# An antibody against a helical site on a BACK domain

A phenylalanine with an arginine beside it marks a largely helical, highly charged surface on a BPM/SPOP BACK domain-containing protein from Poales. That surface was the target for an antibody Fv. All structures and binding effects here were computed, not measured, and may be mistaken.

Target sequence: MDDGEEAAAVMAQYLLVAADRYGMERLKKVCEDVLFRHVVVATAATSLALAEQHDCPELKDAILRFVTSPARLKAVMASDGYEHLITSFPSIATEILAMLAAQLST

Starting design: VH: QVHLQQSGAELMKPGASVKISCKATGYDLSFAYMEWVKQRPGHGLEWLGEIDPDDGHTHYNEKFKGKATFTTDTSSNTAYMQLSSLTSEDSAVYYCSRSDGMRPFAYWGQGTSVTVSS VL: DIVMTQATPSIPVTPGESVSISCRSNKSFNDRRALHRIYWFLQRPGQSPRLLIFRLSERASGVPDRFSGSGSGTAFTLRISRVEAADVGIYFCLQGFFYPHTFGAGTKLELK

The two are predicted to dock like this:
Amino acid sequence: MDDGEEAAAVMAQYLLVAADRYGMERLKKVCEDVLFRHVVVATAATSLALAEQHDCPELKDAILRFVTSPARLKAVMASDGYEHLITSFPSIATEILAMLAAQLST
Amino acid sequence: QVHLQQSGAELMKPGASVKISCKATGYDLSFAYMEWVKQRPGHGLEWLGEIDPDDGHTHYNEKFKGKATFTTDTSSNTAYMQLSSLTSEDSAVYYCSRSDGMRPFAYWGQGTSVTVSS
Amino acid sequence: DIVMTQATPSIPVTPGESVSISCRSNKSFNDRRALHRIYWFLQRPGQSPRLLIFRLSERASGVPDRFSGSGSGTAFTLRISRVEAADVGIYFCLQGFFYPHTFGAGTKLELK
């Protein structure tokens, strides 16, 4: 686990929430890019929840692609944020299954 | 900023195999697939597939499954594509490409020309 | 597979003109995530492709503001205002959401 990456991801999460709250769309897009650049297994579930909550469809797709790797998905499912993600946004489980199914057809 | 350096041109015989390399240099902290693209004269661009350099997970274009095989070597920061059972239809320029954050296909290798003699 | 159709293979232009290049898909892109994976590239003679537009309408680094992208559903457009001689080459669209990812066949922009 990269402590520097996790700290940067957490800071970007707070900035994303603030940017969305105050309608700062350019800042919101910057925060989305920063958050993706620093995504790690430990923060992926929380970041995915934030992307869903704050209407960040590009970031959501990017994190979904990050977490649907077989090895990463197992680790993300074991992370602290995963249960909260699925409880708060049950449709995410369906979306993960859909992405996994699409990967199998290729 | 990432730079992608591909191996040099190859002149090959039908039925042989060739392995193309794509070495990444520069700083890149973000997750990104390495993409492979084929270009034949007059046929435009075809996506061959992608590989996740972290765990080796791949998505192949079904049209090229069995023809192309992707691998990575993280110690040298190099991605590879092997083309097997070469025919004249494999004569093309092959590109590797990577994203810059959420900006996909932002970096392209210089291309590797493969010519299969008939 | 998603087919991306660039119906016009070549467009002759005079520098200073504005031009639009069309790309149509055989499947509607209703999902905003799918729209955000519509890309445009320029390939000049002897060069690698260069990313011009990503996220349907966002310019890549170093791309002048006279390039713009738009579209919805099945129809996508790259607009180039005040065409310059350096803009000649082949323009490709790409959808990068559905597997396999697919390019249009290209539209060549050439001087009259």

Numbering runs sequentially along each chain. Antibody residues are marked heavy-chain or light-chain, and unmarked residues belong to the target. Each variant was built on and compared with the working design, the best found up to that point.

## CDR-H3 and CDR-L1

The first variant, heavy-chain Gly101Trp, replaced a glycine that grazed target Asp33, Phe36 and Arg37. Predicted affinity fell sharply. The complex could not be modelled with confidence, perhaps because the loop had no room for so large a ring.

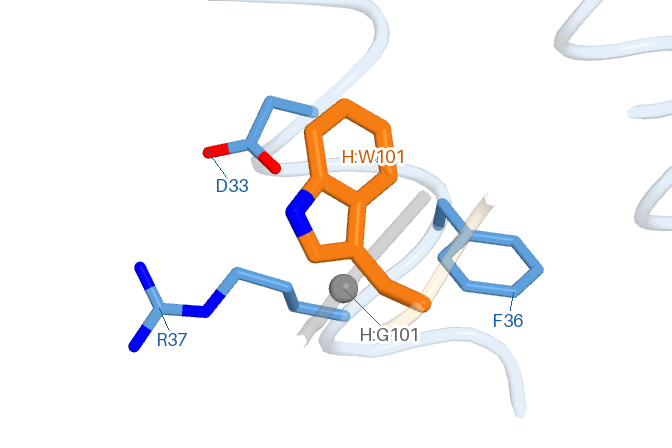
Heavy-chain Gly101Trp near Asp33, Phe36 and Arg37, with the old side chain gray, the new one orange and target residues blue. Each close-up shows one of several predicted models, with close polar atoms joined by dashes; the discussion ignores those that don't recur across predictions.

Heavy-chain Leu29Phe was combined with light-chain Arg33Leu and Arg37Tyr. The leucine had only brushed the target. The first arginine had paired with Glu95, and the second with Asp61 while lying near Arg65. Predicted affinity rose, and this became the working design. In a shifted pose, light-chain Leu33 packed against Glu95 and Met99, light-chain Tyr37 hydrogen-bonded to Arg65, and heavy-chain Phe29 made no lasting contact. No one mutation could be credited.

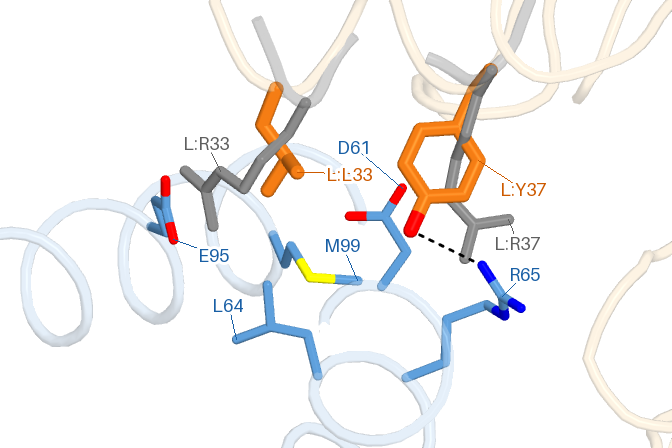
Light-chain Arg33Leu and Arg37Tyr near Asp61, Arg65, Glu95 and Met99, with the old binder overlaid on the new pose.

Next came heavy-chain Pro53Leu, at a position without steady contact, and light-chain His36Arg, where the histidine hydrogen-bonded to Asp61. The variant was predicted to bind more tightly, and both mutations were kept. The leucine stayed clear of the target, but the arginine formed salt bridges with Asp61 and Glu95. Reaching these acids plausibly outweighed repulsion from nearby Lys60.

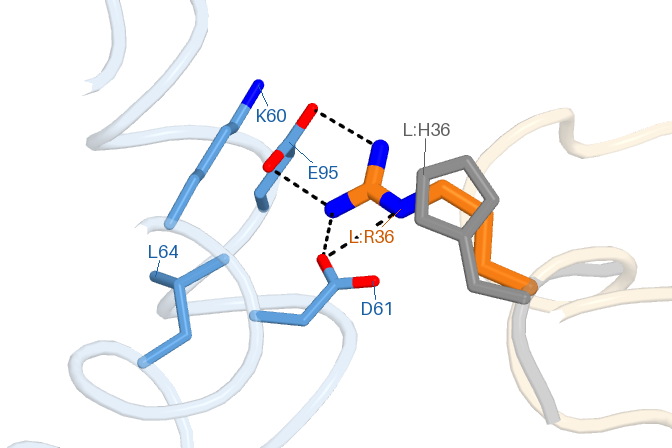
Light-chain His36Arg among Lys60, Asp61, Leu64 and Glu95.

## The heavy chain around Phe36 and Arg72

Heavy-chain Phe31Asp, His59Ala and Gly101Leu were tried together. The phenylalanine had nestled against Phe36, Arg65, Phe66 and Arg72, while the histidine skimmed Gln103 and the glycine Phe36. Predicted affinity dropped steeply. The aspartate kept only Phe66, the alanine lost contact, and the leucine pressed on Asp33 and Phe36. Putting a charge in an aromatic patch or crowding CDR-H3 could each have been responsible.

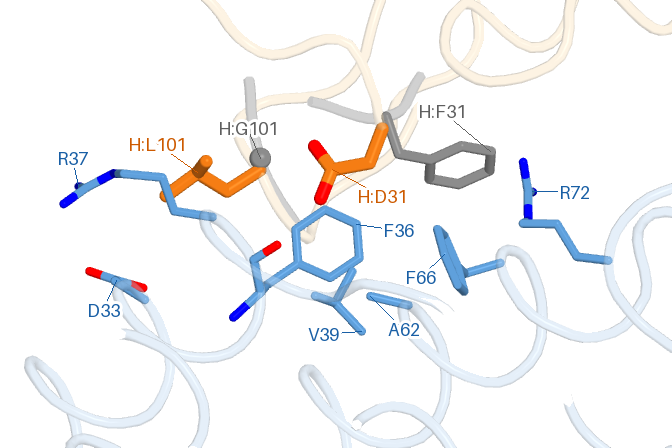
Heavy-chain Phe31Asp and Gly101Leu near Asp33, Phe36, Phe66 and Arg72.

Another variant joined heavy-chain Asp55Glu, His59Asn and Ser99Asp. The aspartate had formed a salt bridge with Arg72, the histidine lay at the edge of Gln103, and the serine had no steady partner. It was predicted to bind more weakly. Heavy-chain Asp99 gained a salt bridge to Arg65, but heavy-chain Glu55 merely rested against Ala71 and Arg72. The longer acid may have been poorly placed for pairing.

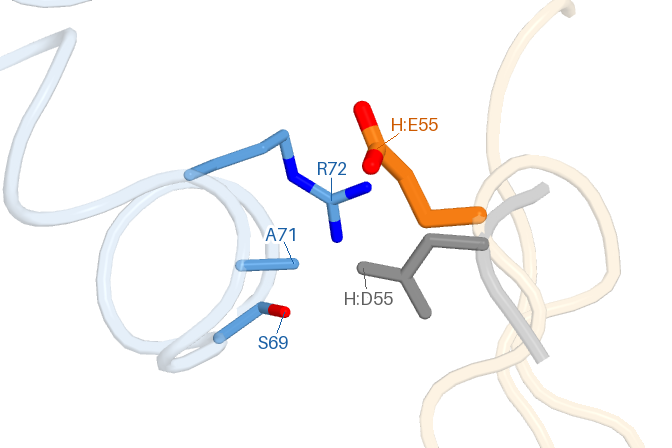
Heavy-chain Asp55Glu beside Ser69, Ala71 and Arg72.

Heavy-chain Phe31Leu altered the ring lying against Phe36 and Phe66, and light-chain Phe97Trp the ring on Ala98, Met99 and Ala102. The pair was predicted to be strongly deleterious. The tryptophan kept the same partners, whereas the leucine only grazed Phe36, Arg37 and Val39. Lost aromatic packing was the likelier cause, although neither mutation was tested alone.

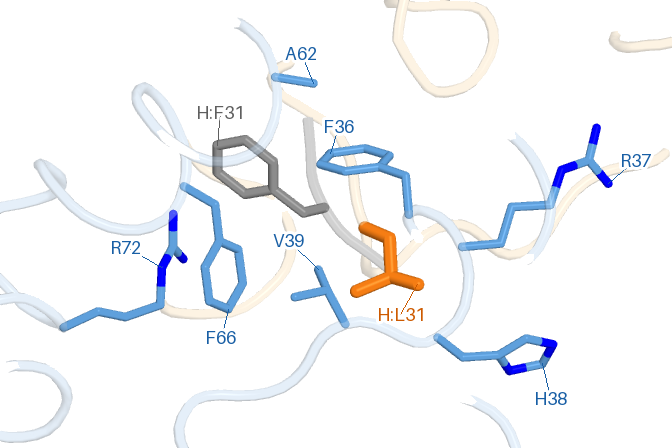
Heavy-chain Phe31Leu near Phe36, Arg37, Val39, Phe66 and Arg72.

## The rim and the acidic patch

Light-chain Phe98Tyr added a hydroxyl to a ring in slight contact with Ala102. This was predicted to be neutral and was not kept. The tyrosine was equally peripheral, and its hydroxyl apparently found no partner.

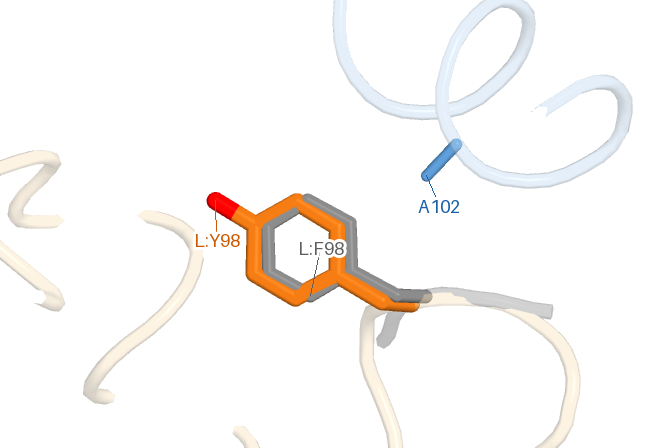
Light-chain Phe98Tyr next to Ala102.

Light-chain Arg55Lys changed a residue that lay across Pro57 and Glu58 and paired with Asp61. Predicted affinity fell. Lysine preserved the salt bridge but not the packing, suggesting that arginine's broad, flat guanidinium group offered more than charge.

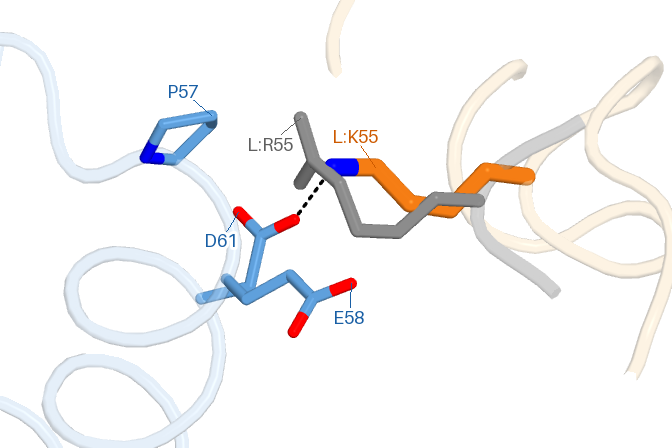
Light-chain Arg55Lys with Pro57, Glu58 and Asp61.

Heavy-chain Ser30Asp replaced a serine hydrogen-bonded to the backbone of Arg37. Predicted affinity hardly moved, and the serine stayed. The aspartate only brushed Phe36 and Arg37, so the hydrogen bond was probably worth little.

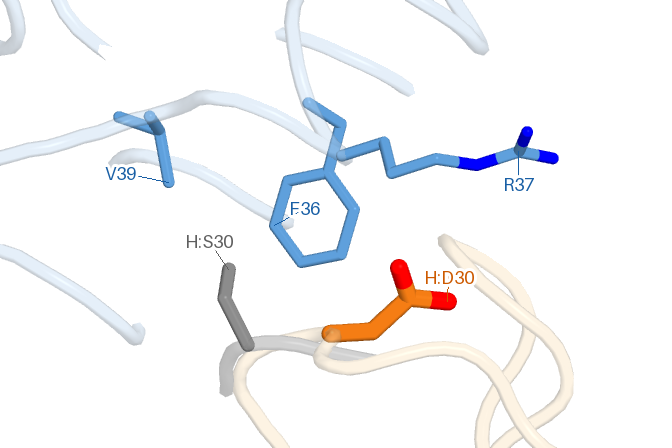
Heavy-chain Ser30Asp near Phe36, Arg37 and Val39.

Heavy-chain Arg103Tyr removed an arginine that formed a salt bridge with Glu58. The mutation was predicted to be beneficial and entered the working design. The tyrosine packed against Glu58, while heavy-chain Asp28 gained a salt bridge to Arg37 and light-chain Tyr99 a backbone hydrogen bond to Ser105. Exposed salt bridges often contribute little, and the ring may have seated the antibody better.

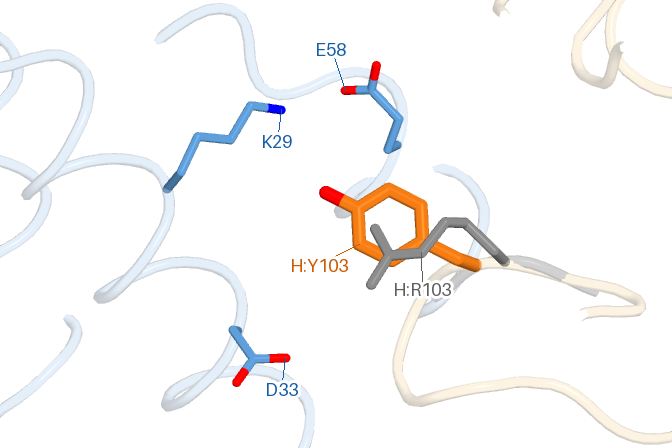
Heavy-chain Arg103Tyr near Lys29, Asp33 and Glu58.

## CDR-H2 and the light chain around Arg65

Heavy-chain Asp52Trp was accompanied by light-chain Tyr37Met and Phe97Tyr. The aspartate had paired with Arg72, the tyrosine by now only skimmed Asp61, Arg65 and Met99, and the phenylalanine covered Ala98, Met99 and Ala102. The variant was predicted to bind far more weakly. The pose shifted, with the tryptophan against Arg65, Phe66 and Arg72, which had been partners of heavy-chain Phe31. The methionine lost contact, and the new tyrosine hydrogen-bonded to the Ala98 backbone. Trading a salt bridge for intrusive bulk may have been the main cost.

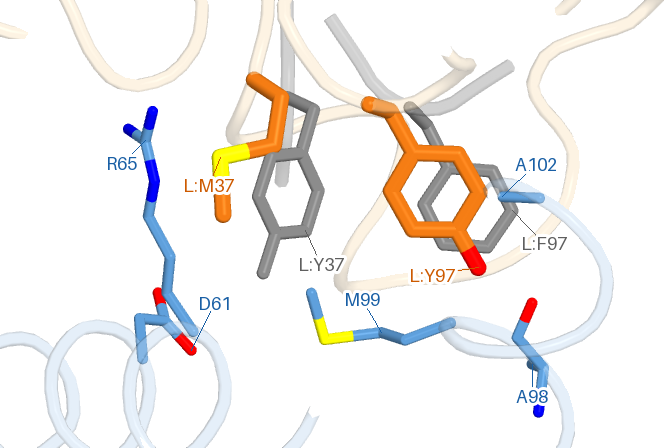
Light-chain Phe97Tyr and Tyr37Met near Asp61, Arg65, Ala98, Met99 and Ala102.

Heavy-chain His59Asn was then tested alone, at the fringe of Gln103. Predicted affinity was essentially unchanged, and the histidine remained. Asparagine made similarly faint contact, so the earlier loss probably came from heavy-chain Asp55Glu or Ser99Asp.

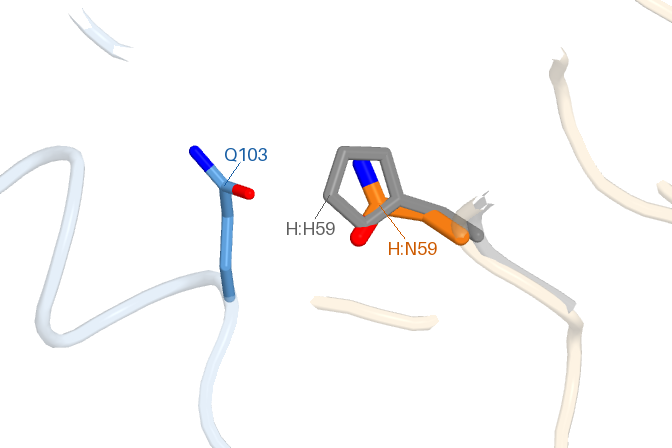
Heavy-chain His59Asn beside Gln103.

Light-chain Tyr37Arg restored the starting residue where tyrosine lightly touched Asp61, Arg65 and Met99. The reversion was predicted to be neutral and was not adopted. Arginine hydrogen-bonded to the Asp61 backbone but sat near the like charge of Arg65, effects that may have cancelled. Tyrosine was evidently not needed at this stage.

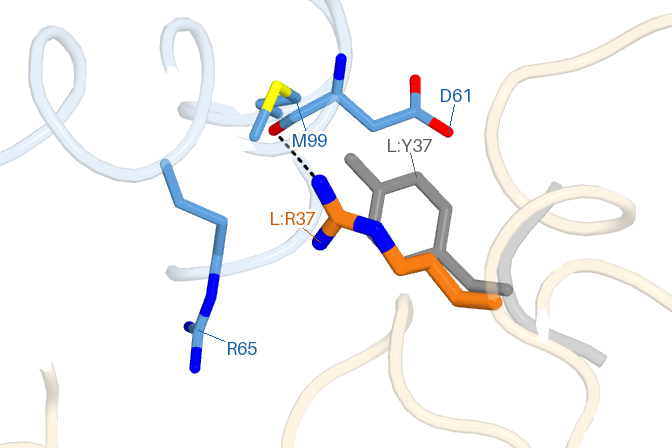
Light-chain Tyr37Arg with Asp61, Arg65 and Met99.

The same light-chain Tyr37Arg was paired with light-chain Arg36His, which replaced the arginine bridging Asp61 and Glu95. This time predicted affinity fell. The histidine hydrogen-bonded to Asp61 without reaching Glu95, and the restored arginine touched the Asp61 backbone and Met99. Since that reversion alone had been neutral, the comparison pointed to light-chain Arg36 as a real contributor in the models.

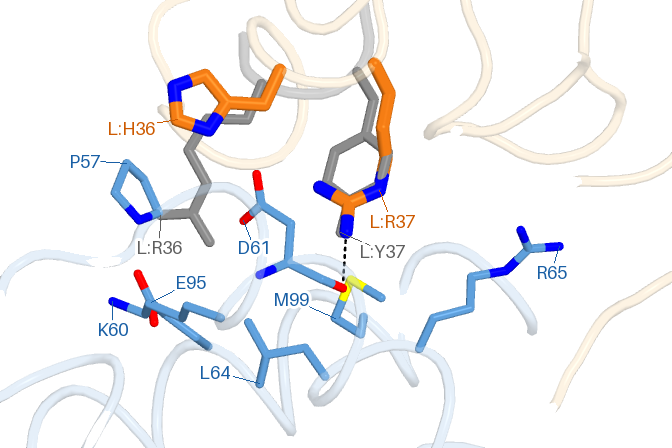
Light-chain Arg36His and Tyr37Arg near Lys60, Asp61, Arg65, Glu95 and Met99.

## CDR-L3, CDR-H3 and the light-chain framework

Light-chain Tyr37Arg was also combined with light-chain Phe54Lys and Tyr99Lys. The framework phenylalanine had rested on Glu58, and light-chain Tyr99 had hydrogen-bonded to Arg65 and Ser105 while touching Gln103 and Thr106. A large fall in predicted affinity followed. The arginine paired with Asp61, but light-chain Lys54 scarcely reached Glu58, and light-chain Lys99 met Ala102 and Gln103 without bonding to Arg65. Losing either ring, or adding so much positive charge, could explain the fall.

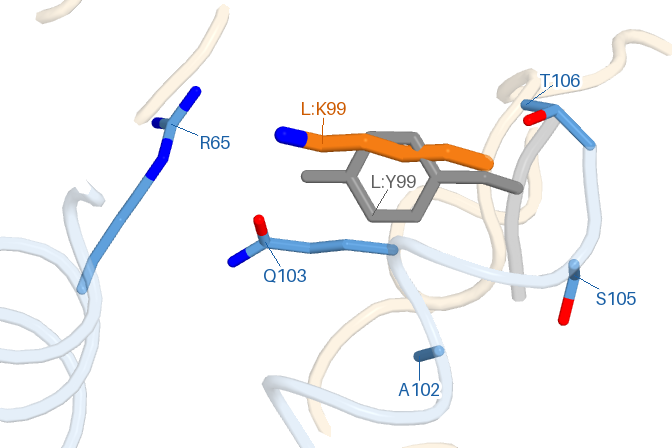
Light-chain Tyr99Lys near Arg65, Ala102, Gln103, Ser105 and Thr106.

Heavy-chain Met102Tyr came with light-chain Phe54Thr and Pro100Phe. The methionine had fitted among Glu32, Phe36, Glu58 and Leu59, the phenylalanine lay on Glu58, and the proline grazed Thr106. These were predicted to be highly deleterious together. The tyrosine gained Asp33 but lost Glu32 and Leu59, the threonine made no steady contact, and the new phenylalanine touched Gln103. Salt bridges to Arg37 also disappeared. A rigid ring may have suited the pocket less well than flexible methionine.

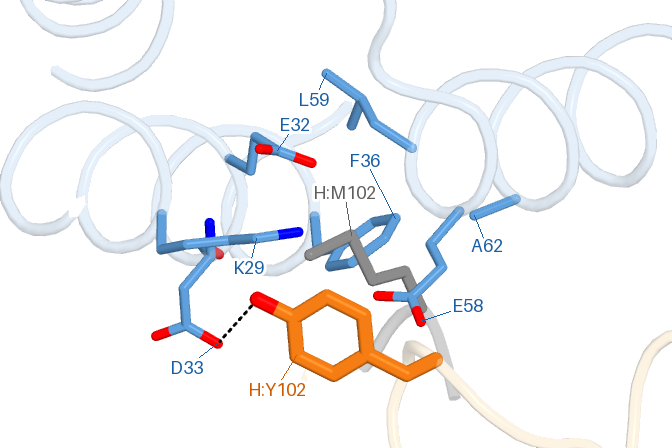
Heavy-chain Met102Tyr among Glu32, Asp33, Phe36, Glu58 and Leu59.

Heavy-chain Gly101Tyr was tried with light-chain Leu33Phe and Tyr99Lys. The glycine had skirted Phe36 and Arg37, the leucine touched Glu95, and the tyrosine linked Arg65 to the target's C-terminal end. Binding was predicted to be much weaker. Heavy-chain Tyr101 reached Phe36, Ala62, Arg65, Phe66 and Arg72, but heavy-chain Phe31 lost Arg65 and Arg72. The new phenylalanine spread onto Thr94 and Ala98, while the lysine made only faint contact. The added ring may have competed with established packing, though the lysine could share the blame.

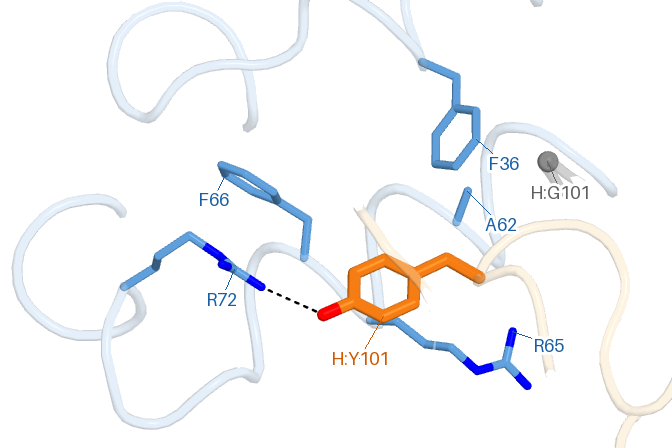
Heavy-chain Gly101Tyr near Phe36, Ala62, Arg65, Phe66 and Arg72, with the old binder overlaid on the new pose.

## What the target favors

The best design carried heavy-chain Leu29Phe, Pro53Leu and Arg103Tyr with light-chain Arg33Leu, His36Arg and Arg37Tyr. It was predicted to bind far more tightly than the start, with a confidently modelled interface.

Final design: VH: QVHLQQSGAELMKPGASVKISCKATGYDFSFAYMEWVKQRPGHGLEWLGEIDLDDGHTHYNEKFKGKATFTTDTSSNTAYMQLSSLTSEDSAVYYCSRSDGMYPFAYWGQGTSVTVSS VL: DIVMTQATPSIPVTPGESVSISCRSNKSFNDRLALRYIYWFLQRPGQSPRLLIFRLSERASGVPDRFSGSGSGTAFTLRISRVEAADVGIYFCLQGFFYPHTFGAGTKLELK

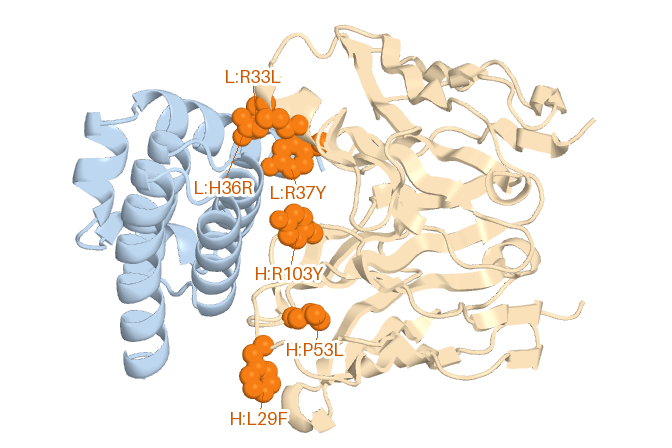
The final complex, with the target pale blue, the antibody pale orange and side chains that differ from the start as orange spheres.

The predictions favored an aromatic ring at heavy-chain 31 against Phe36 and Phe66, and a flexible hydrophobic residue at heavy-chain 102 between Phe36 and Leu59. Target arginines were met by acids: Arg37 by heavy-chain Asp28 and Asp100, Arg65 by heavy-chain Glu35 and Glu50, and Arg72 by heavy-chain Asp52 and Asp55. Light-chain Phe97 and Tyr99 covered the target's C-terminal end. Support for these choices came from modelled contacts and, where tested, combined mutations.

The evidence was more direct on the acidic patch. There the predictions favored arginine at light-chain 36 and 55 for Asp61, with the former also reaching Glu95, but tyrosine over arginine at heavy-chain 103 against Glu58. Heavy-chain 30 and 59 and light-chain 37 and 98 tolerated the single mutations tried.

The predictions argued against bulk in place of heavy-chain Gly101, against giving up aromatic packing for charge, and against assuming that lysine can stand in for arginine. New contacts tended not to help when they came at the expense of established ones.